The target was the transposase IS110-like N-terminal domain-containing protein from Mesorhizobium.

Target sequence: MACGRDLTRCCASAAEEAGPDEDALLALIHRWTDEASRAGSSITRVCLAYEAGRDGFWLARWLRAHDIETHVIHSASVSVSREHRRAKTDRLDTELLKRTLLGWLRGERGHCSMAAIPSTQEEDARRPNREREKLVGDRTRIINRIKAILIRFGIRTYKPTLRKAEERLEALRTAEGVPLLENTRAELRRDLARLRMVQEQIKEIEQQRLRDLEAASSAKTGCHAMVRLIARVVGIGVETAS

Starting minibinder sequence: GELVIKSMDRLREQLRISLRYLFGVDDEDEIERRVDLGVRRMRRWYRIEGDGRVVFRITEENRALVEYFRLMQEMFF

Predicted structure:
Amino acid sequence: MACGRDLTRCCASAAEEAGPDEDALLALIHRWTDEASRAGSSITRVCLAYEAGRDGFWLARWLRAHDIETHVIHSASVSVSREHRRAKTDRLDTELLKRTLLGWLRGERGHCSMAAIPSTQEEDARRPNREREKLVGDRTRIINRIKAILIRFGIRTYKPTLRKAEERLEALRTAEGVPLLENTRAELRRDLARLRMVQEQIKEIEQQRLRDLEAASSAKTGCHAMVRLIARVVGIGVETAS
Amino acid sequence: GELVIKSMDRLREQLRISLRYLFGVDDEDEIERRVDLGVRRMRRWYRIEGDGRVVFRITEENRALVEYFRLMQEMFF
């Protein structure tokens, strides 16, 4: 088992200051390794660590693809006393990062946690669920905006999600019995158009995920029993084909 | 076993998805009415924890339904 010197500092500085210039970082690592070799040092392991969240995972993947052992440190997981924090910065200094990495590599796992770095495919697979969640929130905010406009005219019963909502919008009357004014109607029409778009995008995502669910369930016993039980619970009659 | 659903809102959303896409219900008032019915009919099978989680006990009677909800959580959420 051979041990060598580790280069642990440079990635945190490079990522923070200028945005990533990953080629310059790689060239720097190679230059330091070459200089150490020419000076007679035997380098057996080069290990890089830096503090980042999910916006820094690409750099770790890129460095690993270039054969640099790389770890991402969760900043919140690093054990540090308040007396040792450098004032006024949200970032760990390089010496603390180096000590933390070396301790972790020796098995001292109580001082920090390393991020499990997902593949790009794994990150991509999570996008539809995350997008759906955001779109559902957008739908709620648009509905609330429409309702907030209408309550100023004493209208509390309009349901913008219904199929005939556009038609019903044009027929609305204020508590005083008059039609909504032109600019108010125009704003509501645009809000309703945005709502329709968000509803359609949620539908598209949900339909694709349901197709994936149906494909995954095709190998499972009881698929028809599952559907019938759901139908009974929600009060839908299901006729069996004869 | 047990199945944990993170909230009642999540359980209701799973029923809405089922109503829309398995059963073709597209009237939002009908969807909410049937979701209310479903939540009520399933009440004996789940408990709501203090943090809002909905915990289903797996029984012979509900095994197919609970497995469906597990699959939906894996595929949708």

All structures and effects on binding described here were computed, not measured.

## Design 1: M42L/E67D

The edits replaced Met42 in the binder's second helix and Glu67 in its third. Neither had assignable contacts, because the starting binder, the initial baseline, could not be placed reliably on the target. M42L/E67D was predicted to render the binder neither more nor less potent. Leu42 rested against target Val233, while Asp67 had no consistent partner. Both edits conserved the original chemistry, which may explain the lack of effect, and neither was kept.

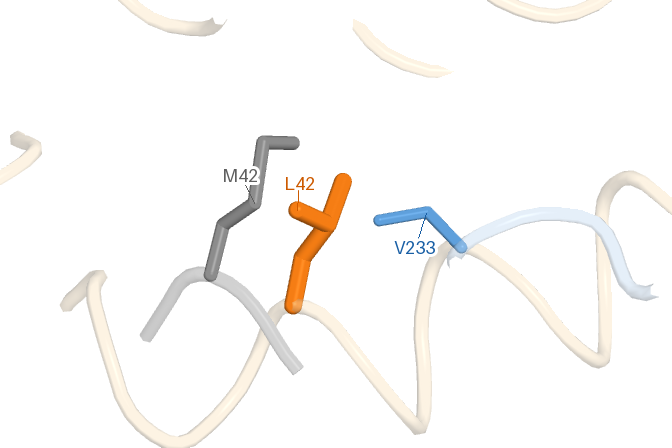
M42L near target Val233, with the old side chain in gray, the new one in orange and target residues in blue. Only one of the repeated predictions is pictured each time, with dashes for its possible hydrogen bonds; the text goes by what most predictions agree on, which may be fewer bonds.

## Design 2: E61Q

E61Q removed a negative charge from the binder's third helix, where Glu61 had no established contacts. For this binder, the edit was predicted to be binding-neutral. The placement of the binder remained uncertain, leaving no partner to assign to Gln61, and the baseline was unchanged.

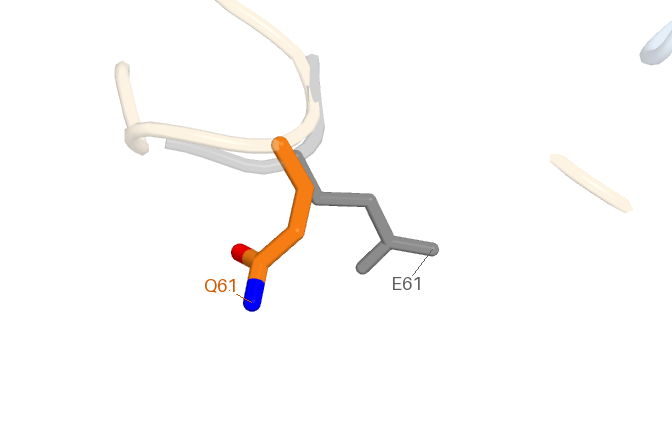
E61Q, with no target residue near enough to be drawn.

## Design 3: R41M

Binder Arg41, in the second helix and also without defined partners, was exchanged for an uncharged, flexible methionine. In the prediction, R41M left the interaction with the target essentially alone. Again no dependable binding mode emerged, so the methionine's role could not be read. Arg41 was retained.

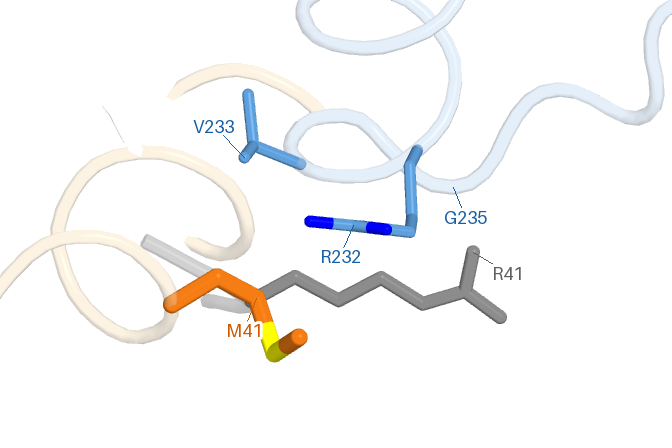
R41M with target Arg232, Val233 and Gly235.

## Design 4: R34K

R34K preserved a positive charge in the binder's second helix but gave up the guanidinium group of Arg34, whose contacts were unresolved. The edit rendered the binder no more or less potent in the model. The complex was still too uncertain to distinguish the hydrogen bonding of lysine from that of arginine, and the edit was dropped.

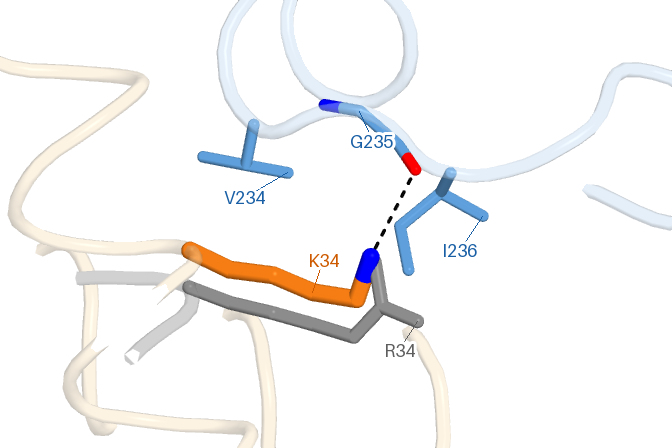
R34K with target Val234, Gly235 and Ile236.

## Design 5: L37F

L37F put an aromatic ring in place of binder Leu37, a second-helix residue with no known partners at this stage. The edit was computed to be binding-neutral. Phe37 lay against target Val233, Val234 and Gly235, a nonpolar stretch chemically suited to a ring, but this contact was apparently insufficient to improve the complex. The baseline kept leucine.

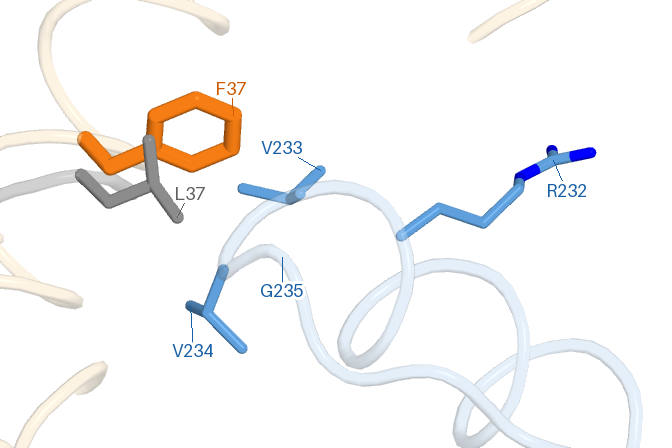
L37F with target Arg232, Val233, Val234 and Gly235.

## Design 6: R34L

Binder Arg34, still without assigned contacts, was next replaced by hydrophobic leucine. R34L was predicted to leave the interaction much as it was. The binder remained poorly localized, so the indifference to both lysine and leucine probably said more about the unsettled complex than about this position. The edit was not adopted.

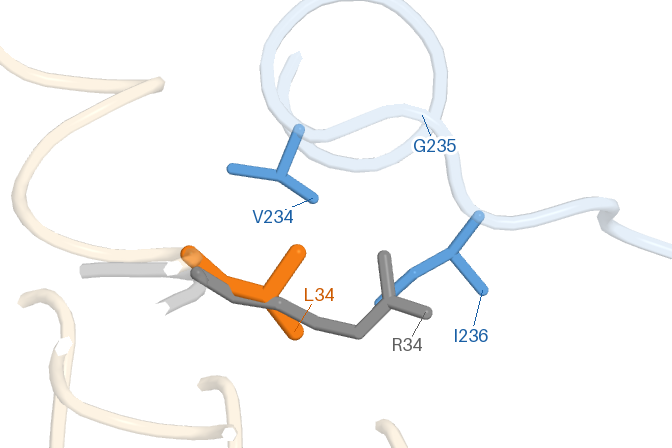
R34L with target Val234, Gly235 and Ile236.

## Design 7: K6G/L37Y

This design removed the side chain of binder Lys6, in a loop, and replaced Leu37 with tyrosine; neither original residue had resolved contacts. K6G/L37Y rendered the binder neither more nor less potent by prediction. No reliable placement resulted, so neither ring tried at position 37 had offered an advantage. The starting sequence remained the baseline.

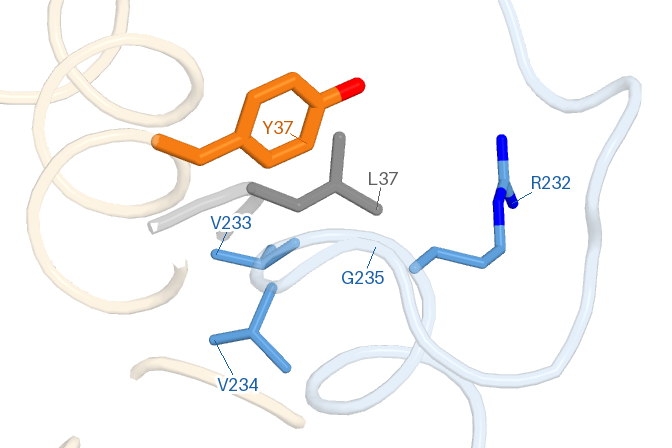
L37Y with target Arg232, Val233, Val234 and Gly235.

## Design 8: M75Y/F77S

The edits changed Met75, at the end of the binder's third helix, and the terminal Phe77, both without defined partners. For this binder, M75Y/F77S was predicted to help binding. Tyr75 packed against target Arg209, Asp212, Leu213 and Ala216 and formed a backbone hydrogen bond with Arg209, while Ser77 grazed target Asn129.

Tyrosine, with its flat ring and polar tip, plausibly suited this mixed charged and nonpolar surface, and serine may have fitted a polar neighborhood better than phenylalanine. Because the edits came together, neither could be credited alone. Both entered the new baseline.

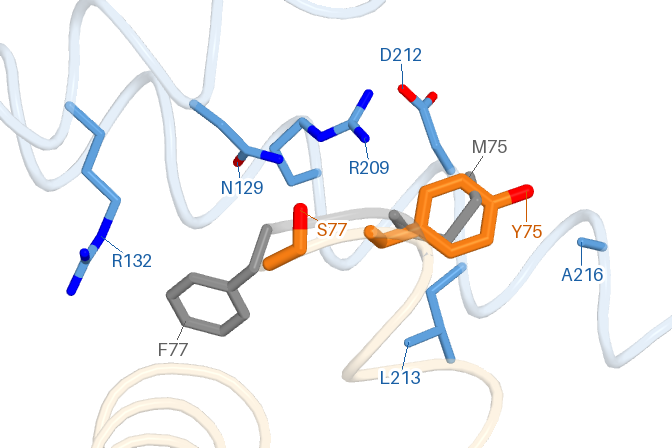
M75Y/F77S with target Asn129, Arg132, Arg209, Asp212, Leu213 and Ala216.

## Design 9: E74A

E74A shortened binder Glu74, a third-helix residue in marginal contact with target Arg209. The edit left the modelled interaction about as strong as before. Ala74 also only brushed Arg209, and binder Leu71 gained packing against target Met226. The glutamate's charge therefore seemed to contribute little despite the nearby arginine. The baseline was retained.

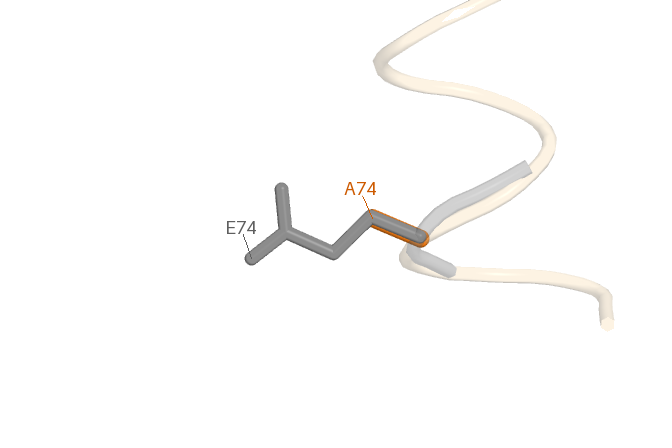
E74A, with no target residue within drawing range.

## Design 10: N62I

Binder Asn62, in the third helix, only skimmed target Leu229 and was changed to isoleucine. N62I was predicted to render the binder less potent. Ile62 made similarly slight contact with Leu229, so the contacts did not explain the loss. An effect on the binder's own helix was possible, and asparagine was kept.

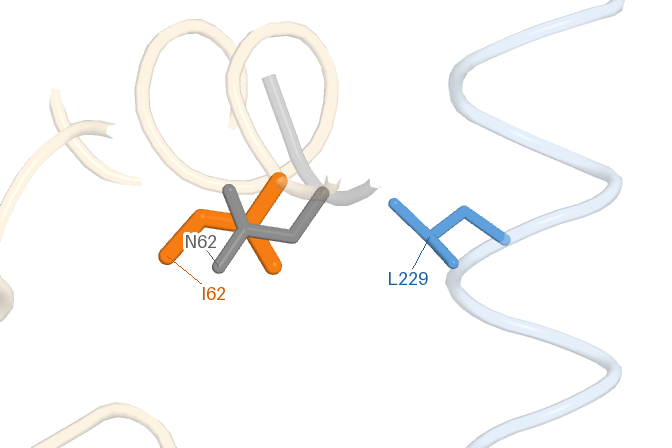
N62I beside target Leu229.

## Design 11: L22R

L22R introduced a charge into the binder's first helix, where Leu22 packed against target Leu210. The edit was binding-neutral in the prediction. Arg22 reached target Glu214 and Val227 and formed a salt bridge with Glu214. The ion pair may simply have offset the lost leucine contact and the cost of partly burying a charge. It was not carried forward.

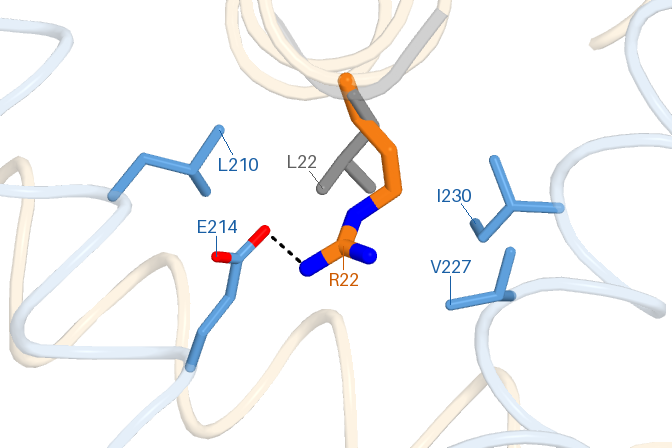
L22R with target Leu210, Glu214, Val227 and Ile230.

## Design 12: L19R

Binder Leu19, in the first helix, sat against target Val234 and was replaced with arginine. L19R was predicted to weaken the interaction, and the binder could no longer be positioned with confidence. A long, charged side chain was probably a poor match for a site that leucine filled against valine. The edit was rejected.

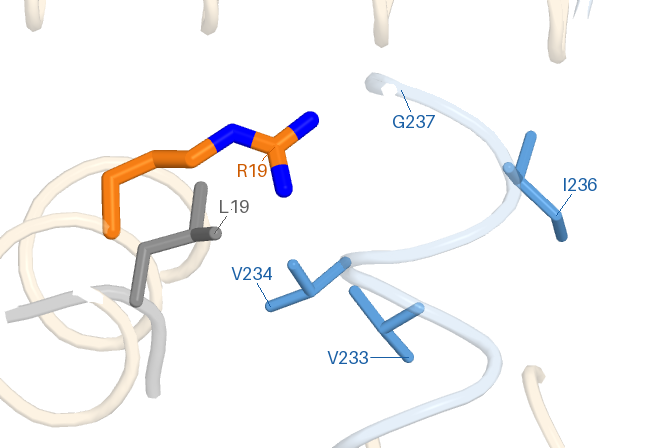
L19R with target Val233, Val234, Ile236 and Gly237.

## Design 13: L22M

L22M exchanged the branched binder Leu22, which contacted target Leu210, for unbranched methionine. The edit rendered the binder more potent in the model. Met22 packed against target Val227 and Ile230. Elsewhere, binder Ser77 gained a hydrogen bond to target Asn129, and binder Tyr75 lost contact with target Ala216.

Methionine probably combined the reach to enter this hydrophobic patch, which leucine lacked, with freedom from the charge that arginine had brought. This design became the baseline.

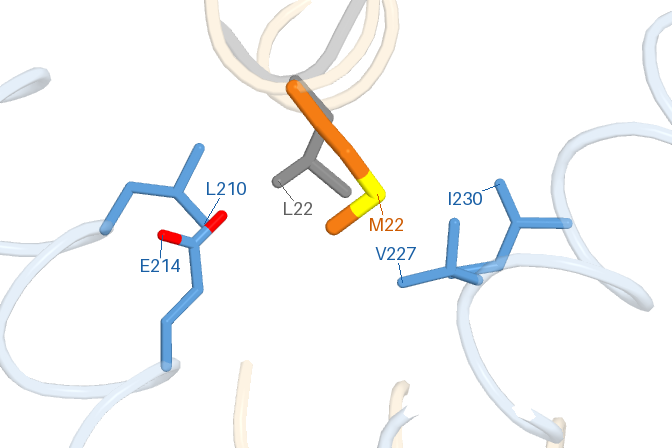
L22M with target Leu210, Glu214, Val227 and Ile230.

## Design 14: M22L/Y75L

The edits restored leucine at binder position 22 and removed the ring at position 75. Met22 had packed against target Val227 and Ile230; Tyr75 had packed against Arg209, Asp212 and Leu213, with backbone hydrogen bonds to Asn129 and Arg209. For this binder, M22L/Y75L was predicted to hinder binding severely.

Leu22 only grazed target Glu214 and Ile230. Leu75 kept the packing partners and the Arg209 bond, but both it and binder Ser77 lacked the bonds to Asn129. Binder Phe76 left target Glu206 and Leu210. Binder Ile17 and Met72 gained packing against target Arg132 and Leu210, respectively, while binder Arg20 approached the like-charged Arg132. Reversing L22M presumably explained part of the loss, and the smaller residue at position 75 may have unsettled the binder's C terminus as well. Neither edit was kept.

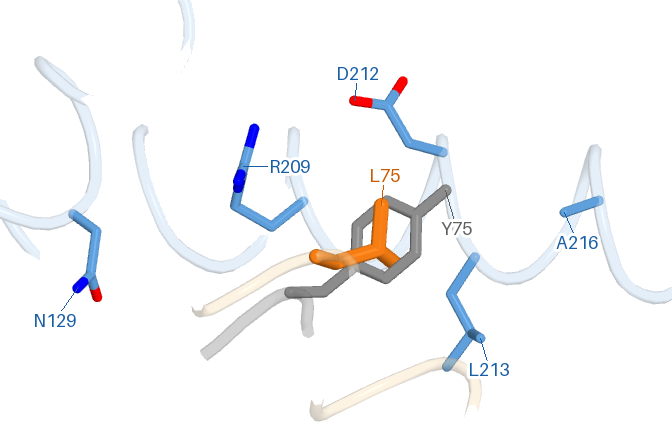
Y75L with target Asn129, Arg209, Asp212, Leu213 and Ala216.

## Design 15: L19F

L19F enlarged binder Leu19, the partner of target Val234, while keeping it hydrophobic. The edit was computed to weaken the interaction greatly. Phe19 packed against target Ile230 instead, and binder Met22 shifted from Ile230 to target Leu210 and Cys223. Binder Arg34 lost its hydrogen bonds to the backbone of target Val234 and Gly235.

The ring appeared to crowd the site and displace neighboring contacts. Together with L19R, this suggested that position 19 required modest size as well as nonpolar character. Leucine stayed.

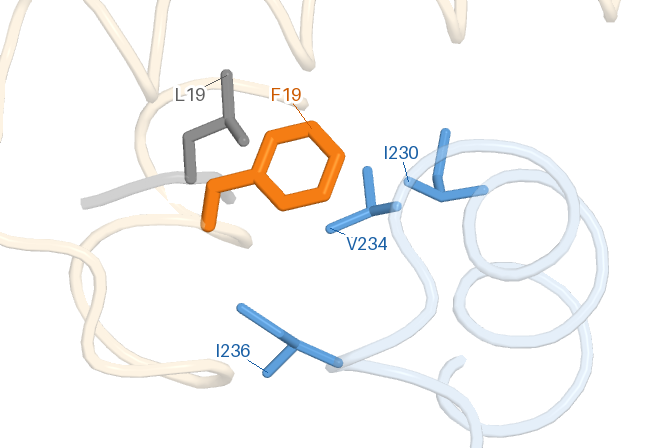
L19F with target Ile230, Val234 and Ile236.

## Design 16: D26L

Binder Asp26, in the loop between the first two helices, had no persistent target contact and was changed to leucine. D26L was predicted to render the binder far more potent. Leu26 made only light contact with target Arg163 and Ile236. Elsewhere, binder Glu13 and Ile17 gained packing against target Arg132, and Ile17 also against Leu210. Binder Tyr21 lost its packing and hydrogen bond with target Glu206, and binder Phe23 lost contact with target Ile230.

The leucine's own contacts seemed too slight to account for the gain. Removing a charge from this acidic stretch may have reshaped the loop and reseated the first helix. The edit joined the baseline.

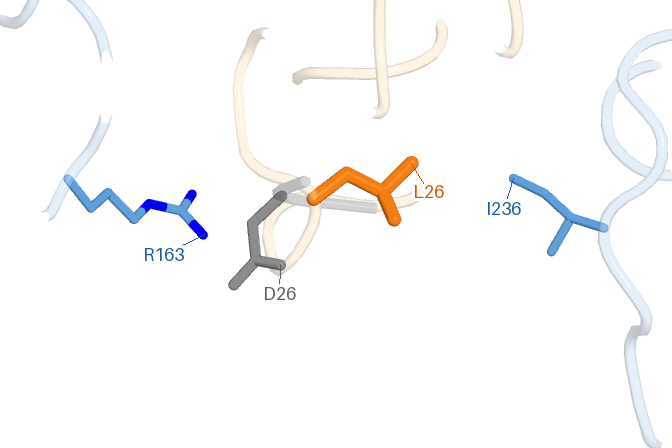
D26L with target Arg163 and Ile236.

## Design 17: E28L

E28L replaced another acidic residue, binder Glu28, which began the second helix and packed against target Thr161. For this binder, the edit was predicted to hinder binding markedly. Leu28 only brushed target Arg139, Ile143 and Thr161. Binder Gly24 and Val25 lost their backbone hydrogen bonds to target Arg163, and binder Tyr21 left target Arg211.

New contacts did not compensate: a salt bridge from binder Arg10 to target Glu133, a backbone hydrogen bond from Leu26 to target Thr161, and packing of Asp27 against target Lys159. Glutamate may have helped hold the loop in register against this basic region. The edit was discarded.

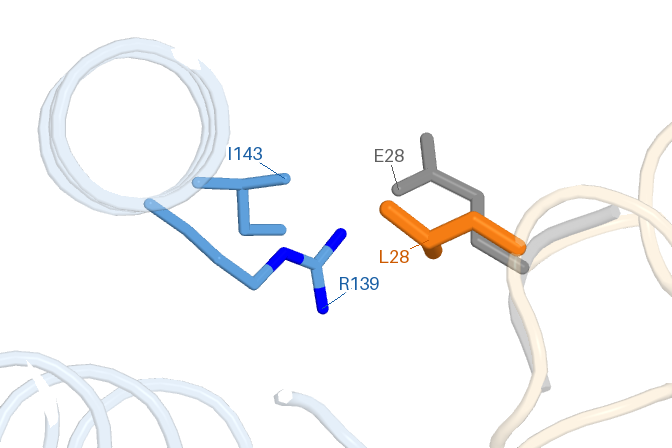
E28L with target Arg139 and Ile143, the old binder laid onto the new pose.

## Final design and target preferences

The best binder was design 16, carrying L22M/D26L/M75Y/F77S. It was predicted to bind far better than the starting sequence, with a confidently modelled interface.

Final sequence: GELVIKSMDRLREQLRISLRYMFGVLDEDEIERRVDLGVRRMRRWYRIEGDGRVVFRITEENRALVEYFRLMQEYFS

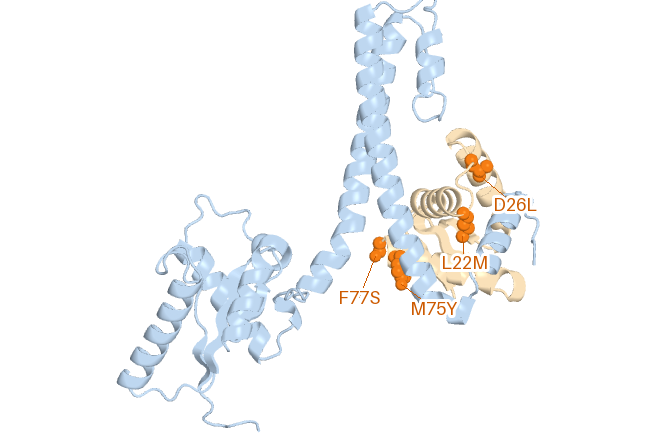
The final complex, with the target in pale blue, the binder in pale orange and the side chains that differ from the start as orange spheres.

The predictions favored nonpolar coverage of the target surface from Met226 to Ile236. Binder position 19 was best served by a compact leucine against Val234, and position 22 by a flexible methionine against Met226, Val227 and Ile230. Binder Phe23, Leu37, Met42, Leu65 and Tyr68 extended this coverage. On the target helix bearing Arg209, Leu210 and Leu213, the favored binder presented Ile17, Tyr21, Leu71, Met72, Tyr75 and Phe76. Tyrosine at position 75 was favored together with a small, polar Ser77 near target Asn129.

Polar contacts bordered these patches. Binder Glu13 and Arg20 formed salt bridges with target Arg132 and Glu206, respectively, although each also lay near like charge. Binder Arg34 and Arg41 hydrogen-bonded to the target backbone between Arg232 and Gly235; edits there had been neutral only in the poorly placed starting binder. The binder's loop backbone at positions 24 and 25 engaged target Arg163, with leucine preferred at position 26 and glutamate at 28.

The predictions argued against arginine or phenylalanine at binder position 19, leucine at 28, isoleucine at 62, and leucines at 22 and 75 together. Added hydrophobicity was favored only at particular sites, and a new salt bridge alone did not ensure stronger predicted binding.